User: What is the target, and where is its site?

Expert: It is a minor tail protein from an unclassified Caudoviricetes phage, possibly just one domain. The site spans strands, short helical stretches and loops. All structures and binding effects here are computed, not measured.

User: The target sequence is: MSMAVLFYGYSLGVPSDGDWAIKNADEFEPDWLTEAEADMEADEDGEGYEYHMRRAVLLADEVPEEEITRENAEALMKERCSMEIITFGHSNTQFYGLALTGSVYRADDWSPVCITPNFEWNPNLHIPGVDFPDDGYLHHALRALWMEPTQERASWILAPQEY

The starting 65-residue minibinder is: QLPYDLENMSIEELDKLANKLLIEAYEKYIEYQEEPSEEIEEEIQSLIRIIVAIMIVIQRKEENQ

A model of the two together, with the target as the first chain:
């Protein structure tokens, strides 16, 4: 049981509600999204979005395609790109985040004071004085994903997590 | 300037503290959504700073094992 997550980076939104931050969505759909949606149709339990996002970022960072597998993509992205794709939110709706490796902390507490996650989260909650040193990795990944975030800049994000 | 002596705490103690502080931060965030104020925002930010400091100390302790 998890209550909350903290990470530094960007919220990528919710694909099921069409709240993606994808550039020129009316004119262009990136290959990774097309492939991910095909996977989700074929396998309801698959991790189509995460794998295909990780793969897209890895390919843009010049990792050879033959080195990337569904089993290793998460570890490779952390090791080669210093980033991770995370999930958060409520059991009925899964949000995605692009986070710097080492910035992700999840609270898991059985306390009776556990709060009901508020589904609204604030991507603009900027935490001054707690800066991460380099947003360049994040911007490179967003370009690879063909995403234009609604956040003005990377920030620490406090969000609900419900299993 | 931190209210805790993080370097003298075990990794287990640090993890428990970070967990507690993150829950407190989220409870304050719920309060903030109901009645936004600069004071509550600053409280959340202070909690997050401590949590990040804890994460850094944990990482250094794990590297030294």
């Amino acid at each position: 049981m998890s209550m909350a997550v903290l990470f530094y980076g960007y919220s990528l939104g919710v694909p099921s509600d069409g709240d993606w931050a994808i550039k020129n969505a009316d004119e262009f759909e990136p290959d990774w999204l097309t492939e991910a949606e095909a996977d989700m149709e074929a396998d309801e339990d698959g991790e189509g979005y995460e794998y295909h996002m990780r793969r897209a970022v890895l390919l843009a960072d010049e990792v050879p395609e033959e080195e990337i597998t569904r089993e290793n993509a998460e570890a490779l992205m952390k090791e080669r790109c210093s980033m991770e794709i995370i999930t958060f939110g409520h059991s009925n709706t899964q949000f995605y985040g692009l986070a710097l490796t080492g910035s992700v902390y999840r609270a898991d507490d059985w306390s009776p004071v556990c709060i009901t996650p508020n589904f609204e989260w604030n991507p603009n909650l900027h935490i001054p004085g707690v800066d991460f040193p380099d947003d360049g990795y994040l911007h490179h990944a967003l370009r690879a994903l063909w995403m234009e975030p609604t956040q003005e800049r990377a920030s620490w994000i406090l969000a609900p997590q419900e299993y | 300037q931190l209210p805790y002596d993080l370097e003298n705490m075990s990794i287990e103690e640090l993890d428990k503290l970070a967990n507690k502080l993150l829950i407190e931060a989220y409870e304050k965030y719920i309060e903030y959504q109901e009645e936004p104020s600069e004071e509550i925002e600053e409280e959340i930010q202070s909690l997050i700073r401590i949590i990040v400091a804890i994460m850094i100390v944990i990482q250094r302790k794990e590297e030294n094992q």

All substitutions are in the binder, and the reference is the best design so far, initially this one, whose contacts are unknown for lack of a reliable pose. With Ala18Phe and Ile23Val in helix 1 and Arg49His in helix 2, would the complex be more or less stable?

Expert: Less stable, the predictions say. The candidate has no reliable pose either, so contacts cannot explain why.

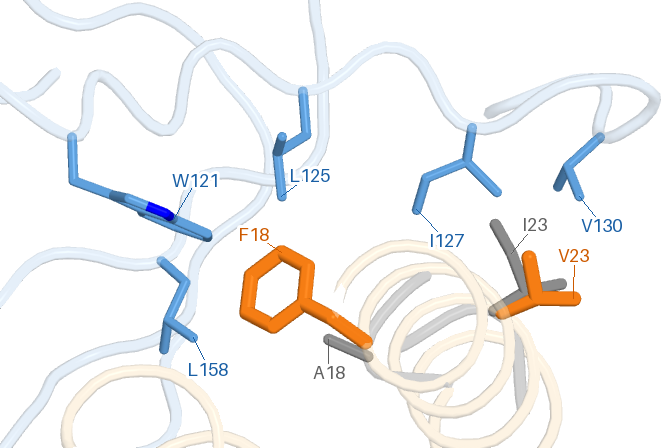
Ile23Val and Ala18Phe near target Trp121, Leu125 and Ile127, with old side chains gray, new ones orange and target residues blue. These views use one predicted model apiece and draw its polar contacts as dashes; the text counts only contacts that most of the models share.

User: Do Asn19Tyr, Ala25Ile and Tyr29Phe, all in helix 1, hurt binding?

Expert: Yes, predicted binding suffers. The added hydrophobic surface yields no settled pose.

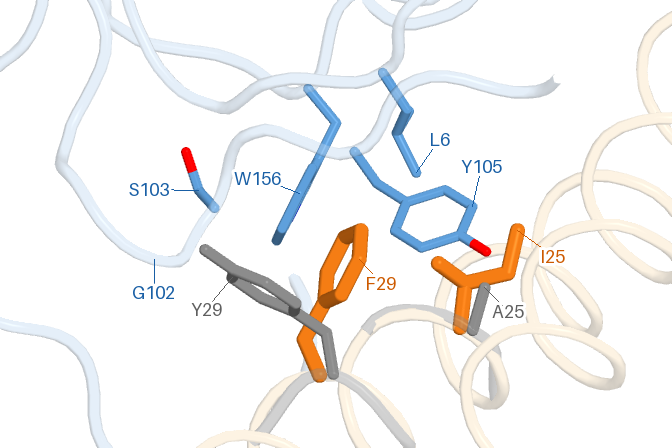
Tyr29Phe and Ala25Ile near target Leu6, Tyr105 and Trp156.

User: What is the effect of Ile23Met and Glu27Ala in helix 1 with Ile48Phe in helix 2?

Expert: Negative, as modelled. Placement stays uncertain, leaving the cause open.

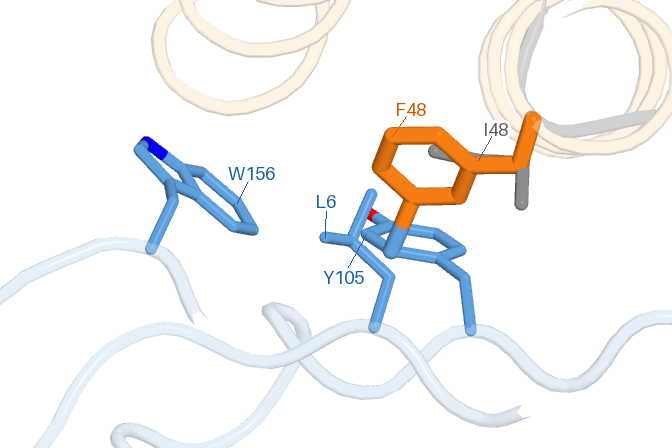
Ile48Phe near target Leu6, Tyr105 and Trp156.

User: Do Leu22Ile and Tyr29Lys in helix 1, plus Ile48Tyr, reduce affinity?

Expert: Yes, predicted affinity falls. This is another losing candidate with an aromatic at 48, though no trustworthy pose links the loss to it.

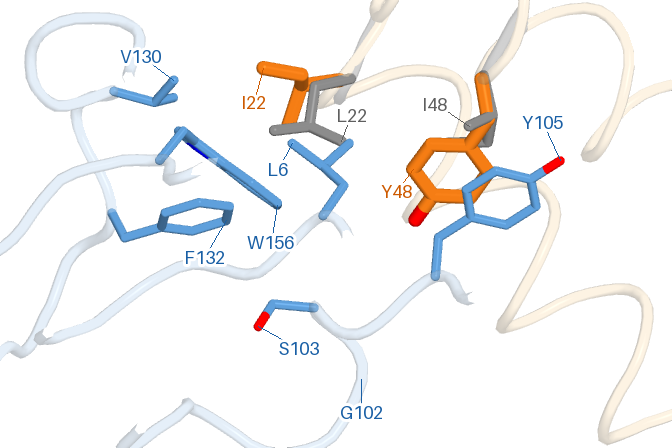
Leu22Ile and Ile48Tyr near target Leu6, Tyr105 and Phe132.

User: Would Ile23Lys, with Gln45Arg, Val52Ala and Met55Glu in helix 2, loosen the grip?

Expert: Yes, the computed grip loosens. Trading nonpolar bulk for charge may leave less to bury, but the pose remains unresolved.

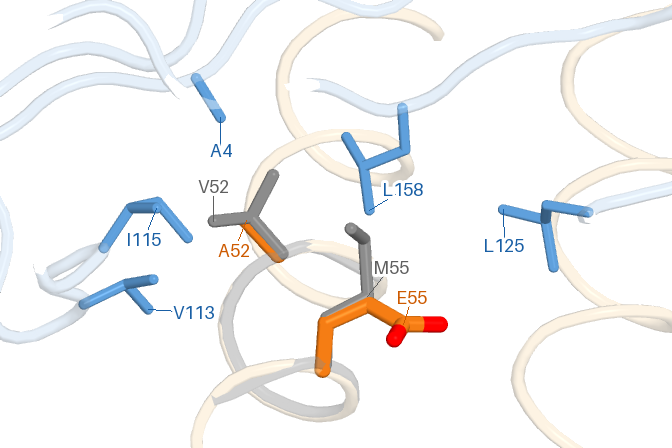
Met55Glu and Val52Ala near target Ala4, Ile115 and Leu158.

User: How would you categorise Tyr26Leu and Gln33Lys in helix 1 with Arg49Val and Met55Asn?

Expert: Affinity-reducing, by prediction, with no dependable contacts to interpret. The starting design remains the reference.

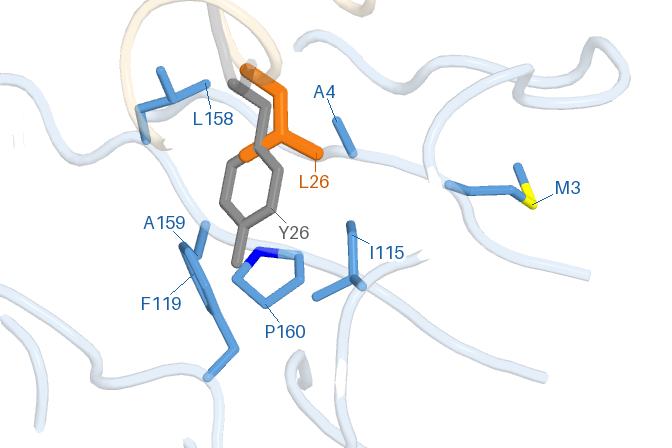
Tyr26Leu near target Ala4, Leu158 and Pro160.

User: With Tyr26Phe, Gln45Glu and Ile48Val, would the complex be more or less stable?

Expert: More stable in the predictions, and a credible pose emerges. Phe26 nestles against target Ala4, Leu158, Ala159 and Pro160, Val48 meets target Leu6, and Glu45 makes no lasting contact. That nonpolar patch plausibly prefers a ring without a hydroxyl to bury, though the substitutions are not tested separately. This becomes the reference.

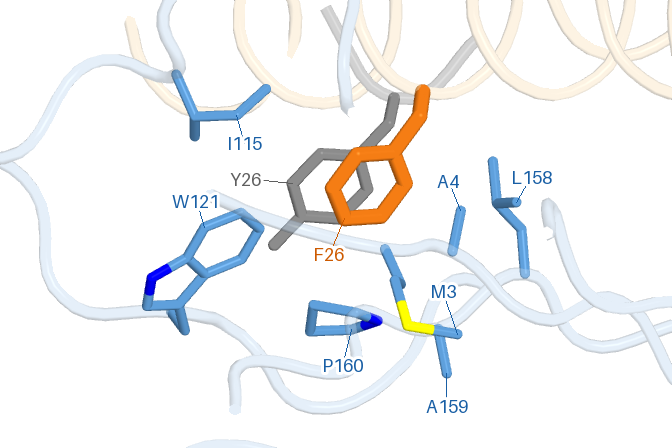
Tyr26Phe near target Ala4, Leu158, Ala159 and Pro160.

User: Binder Asn19 hydrogen-bonds with target Tyr105, Asp108 and Asp109 and touches Ala107, while Ile30 in helix 1 rests against target Ile115. Do Asn19Gln, Ile30Lys and Glu45Asp hurt binding?

Expert: Yes, modelled binding weakens and the pose becomes unreliable. Longer glutamine may misalign those hydrogen bonds, and lysine is a poor partner for isoleucine.

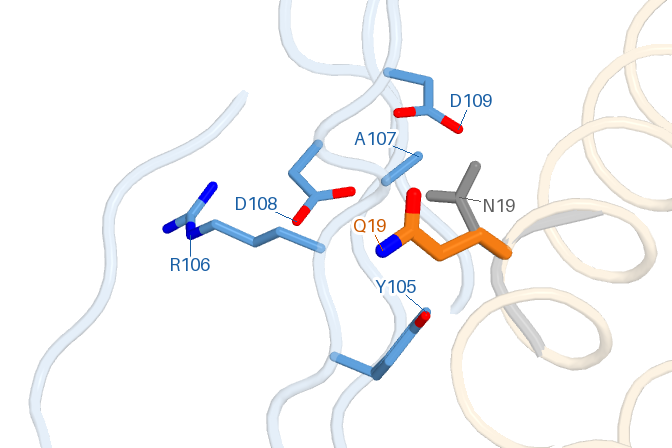
Asn19Gln near target Tyr105, Asp108 and Asp109.

User: Binder Leu22 lies against target Ala4, Tyr105, Arg106 and Ala107, and Met55 against Ser103, Tyr105 and Trp156. Gln33 has no stable partner. What is the effect of Leu22Ile, Gln33Ser and Met55Asn?

Expert: Strongly negative in the predictions, with no clear pose. Isoleucine branches nearer the backbone and asparagine is polar, so either could spoil packing around target Tyr105.

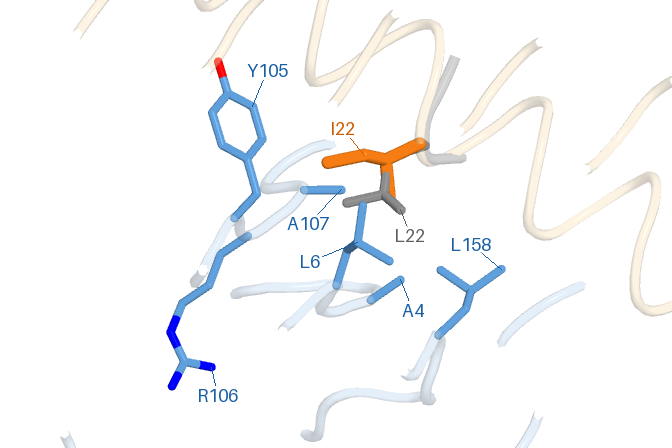
Leu22Ile near target Ala4, Tyr105 and Ala107.

User: Binder Ile23 only grazes target Ala107, Phe26 occupies its nonpolar patch, and Glu45 is free. Do Ile23Leu, Phe26Tyr and Glu45Gln reduce affinity?

Expert: Yes, computed affinity drops and the pose dissolves, despite keeping Val48. That fits the hydroxyl at 26 being unwelcome, without proving it.

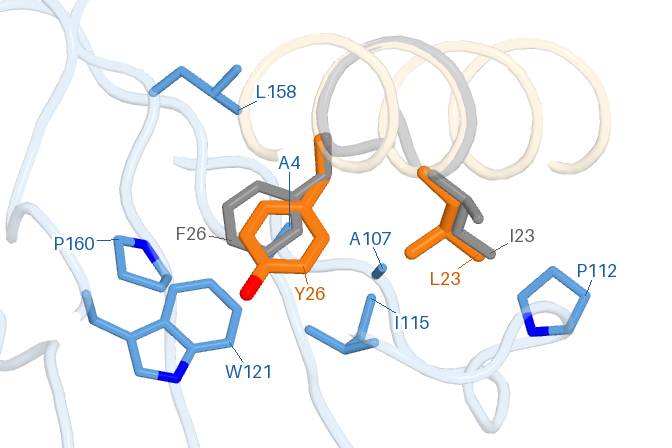
Phe26Tyr and Ile23Leu near target Ala107, Leu158 and Pro160.

User: Binder Tyr29 leans on target Leu158, Ile23 is peripheral, and Arg49 has no regular contact. Would Ile23Asp, Tyr29Phe and Arg49Glu loosen the grip?

Expert: Yes, the predicted grip loosens greatly, and placement becomes uncertain. The added negative charge may disagree with this acidic target, but the old contacts explain little.

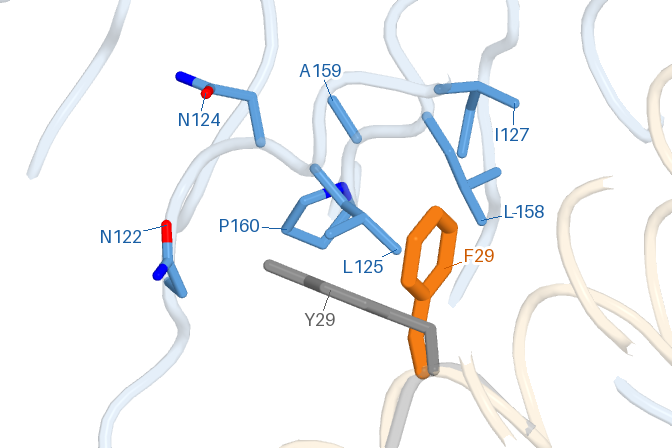
Tyr29Phe near target Leu125, Ile127 and Leu158.

User: Binder Asp15 in helix 1 hydrogen-bonds to target Tyr105, beside Leu22. In helix 2, Val48 touches target Leu6 and Glu41 has no steady partner. How do Asp15Asn, Leu22Val, Glu41Arg and Val48Trp classify?

Expert: As sharply affinity-reducing in the predictions, without a dependable pose. Valine may underfill leucine's place, while tryptophan may crowd position 48.

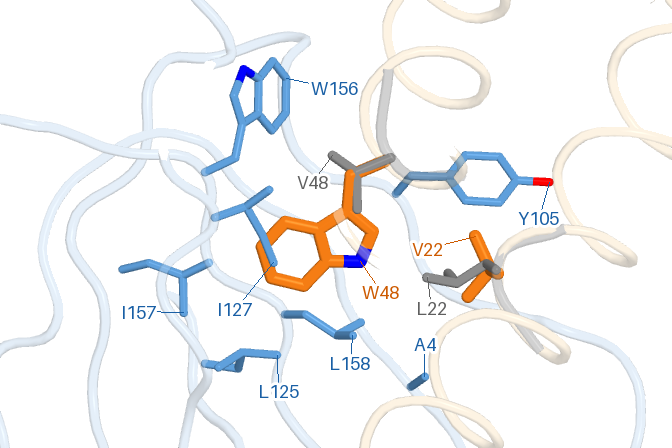
Val48Trp and Leu22Val near target Ala4, Tyr105 and Trp156.

User: Binder Ala18 touches target Tyr105, Asn19 holds its hydrogen bonds, and Glu27 makes no consistent contact. With Ala18Val, Asn19Phe and Glu27Leu, is the complex more or less stable?

Expert: Much less stable, as computed, with no settled pose. Phenylalanine cannot replace the amide's hydrogen bonds, and valine may be too bulky against target Tyr105.

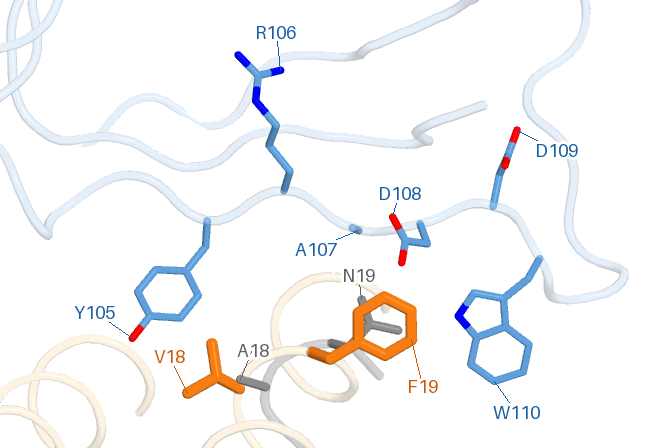
Asn19Phe and Ala18Val near target Tyr105, Asp108 and Asp109.

User: Do Leu22Lys, Gln33Asn and Val48Ala hurt binding, given that Leu22 and Val48 pack against the target and Gln33 does not?

Expert: Yes, predicted binding suffers badly and the pose is lost. Lysine brings charge into a largely nonpolar contact, and alanine may fall short of target Leu6.

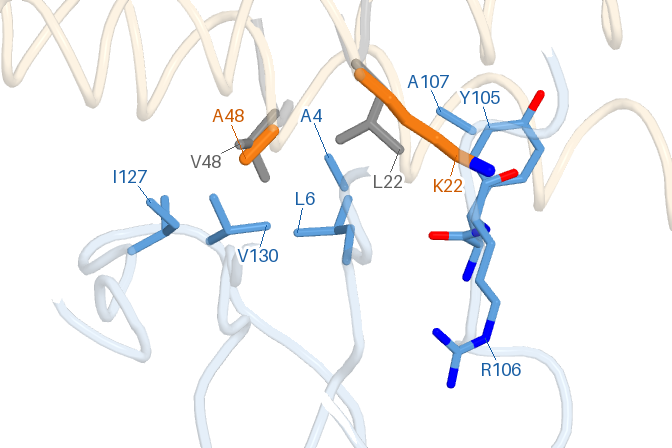
Leu22Lys and Val48Ala near target Ala4, Leu6 and Tyr105.

User: Binder Val52 contacts target Trp156, Asn19 bonds around Asp108, and Glu45 is unengaged. What is the effect of Asn19Ile, Glu45Trp and Val52Leu?

Expert: Negative, by prediction, with no reliable pose. Every replacement of Asn19 so far belongs to a losing candidate, suggesting its short polar side chain suits this spot.

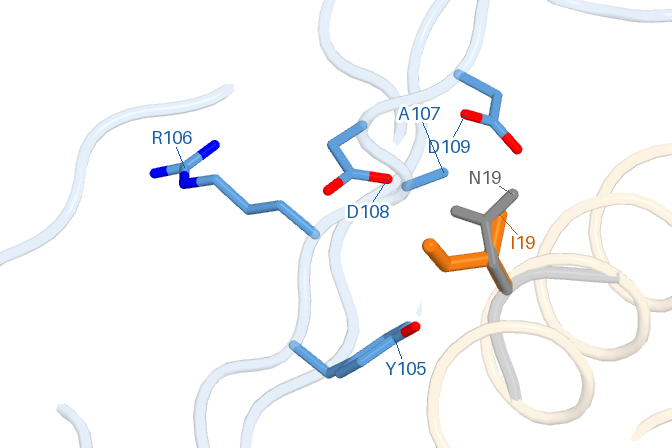
Asn19Ile near target Tyr105, Asp108 and Asp109.

User: Do Ala18Val, Glu27Lys, Gln33Glu and Glu45Asp reduce affinity? Of these positions, only Ala18 steadily touches the target, at Tyr105.

Expert: Yes, modelled affinity falls steeply and the pose is unclear. Crowding at 18 could recur here, though the charge changes may also matter.

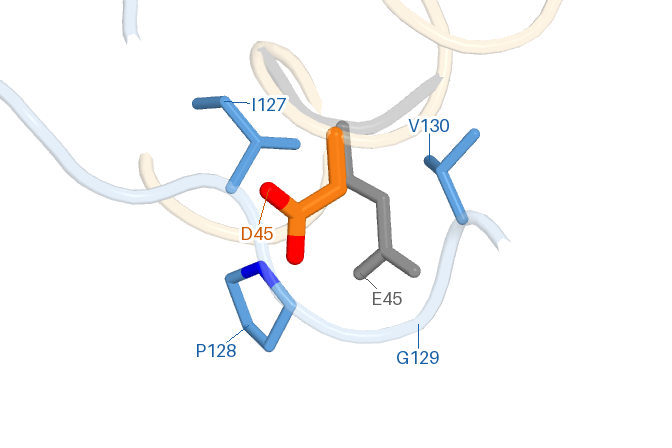
Glu45Asp near target Ile127, Pro128, Gly129 and Val130.

User: Binder Tyr29 touches target Leu158, Met55 touches Ser103, Tyr105 and Trp156, and Glu41 and Glu45 lack partners. Would Tyr29Arg, Glu41Met, Glu45Gln and Met55Ile loosen the grip?

Expert: No, the predicted grip tightens greatly, making this the reference. Arg29 hydrogen-bonds to the backbone of target Pro123 and Leu158 and lies along Asn124, Leu125 and Leu158. Met41 meets target Leu125 and Pro128. Gln45 bonds to the target's Pro128 backbone and touches Val130, while Ile55 only brushes Gly102, Ser103 and Tyr105. Binder Tyr32, Ile44 and Val48 also gain contacts with target Leu125, Ile127 and Val130, respectively.

The gain probably comes from engaging this target loop, whose backbone accepts hydrogen bonds and whose side chains offer nonpolar surface. No single substitution can claim it.

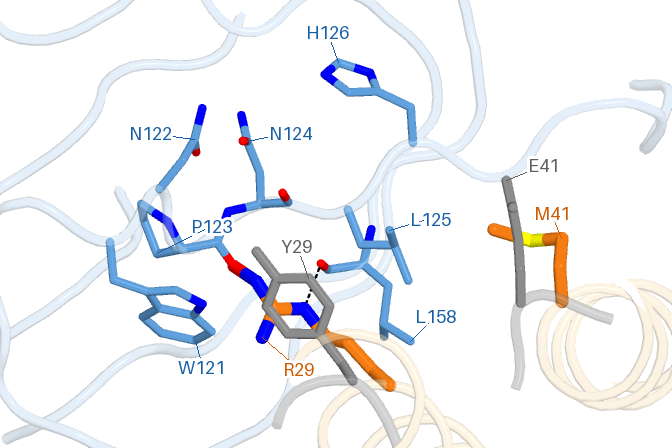
Tyr29Arg and Glu41Met near target Pro123, Leu125 and Leu158.

User: Binder Leu6, in a loop, has no steady contact. Gln33 now skims target Trp121, and Gln59 in helix 2 bonds to the backbone of target Gly102. How would you categorise Leu6Val, Gln33His and Gln59Asn?

Expert: Affinity-enhancing, as predicted, so these carry forward. His33 both hydrogen-bonds and packs with target Trp121, Asn59 keeps the Gly102 bond, and Val6 stays uninvolved. Binder Ile56 also gains target Phe132. Histidine's polar ring plausibly suits tryptophan, though its contribution is not isolated.

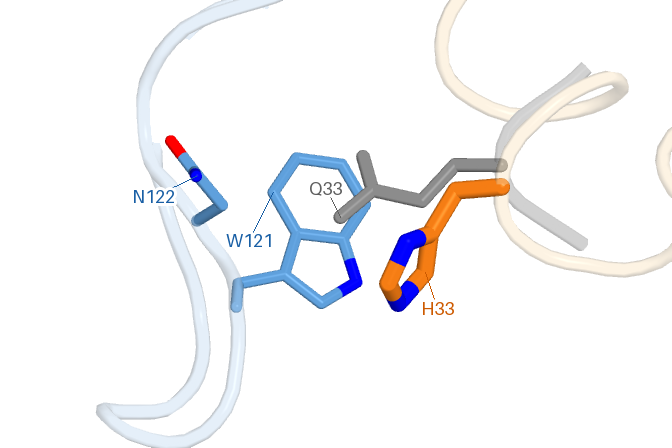
Gln33His near target Trp121 and Asn122.

User: Which design is best overall?

Expert: That last candidate, predicted to bind far better than the start, with a confidently modelled interface: QLPYDVENMSIEELDKLANKLLIEAFEKRIEYHEEPSEEIMEEIQSLVRIIVAIIIVINRKEENQ

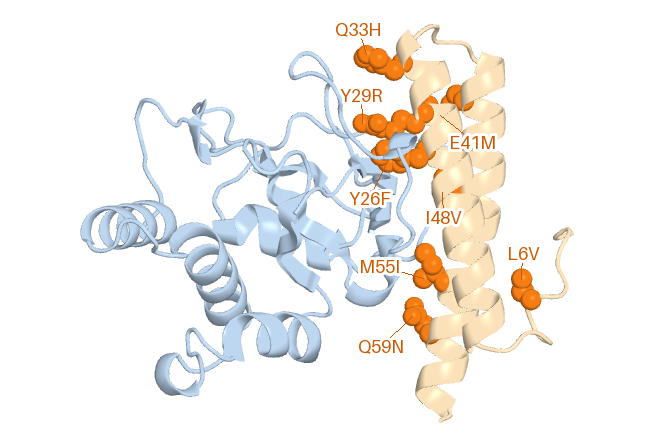
The final complex, with the target pale blue, the binder pale orange and side chains differing from the start as orange spheres.

User: What does this target want from a binder?

Expert: The predictions favor a nonpolar core edged with hydrogen bonds. On binder helix 1, that means small Ala18 and Leu22 against target Tyr105, Phe26 against Ala4 and Leu158 to Pro160, and short polar Asp15 and Asn19 bonding near Tyr105 and Asp108.

For the target loop from Trp121 to Phe132, they favor hydrogen-bond donors at binder positions 29, 45 and 49, histidine at 33, and hydrophobic surface from Tyr32, Met41, Ile44 and Ile56. Further along helix 2, aliphatic Val48, Ile51, Val52 and Ile55 cover target Leu6, Trp156 and Tyr105, with Asn59 bonding to Gly102.

They disfavor replacing binder Asn19 or Leu22, enlarging Ala18, tyrosine at 26, aromatics or alanine at 48, and polar residues at 55. Because substitutions always come in groups, each of these preferences remains an inference.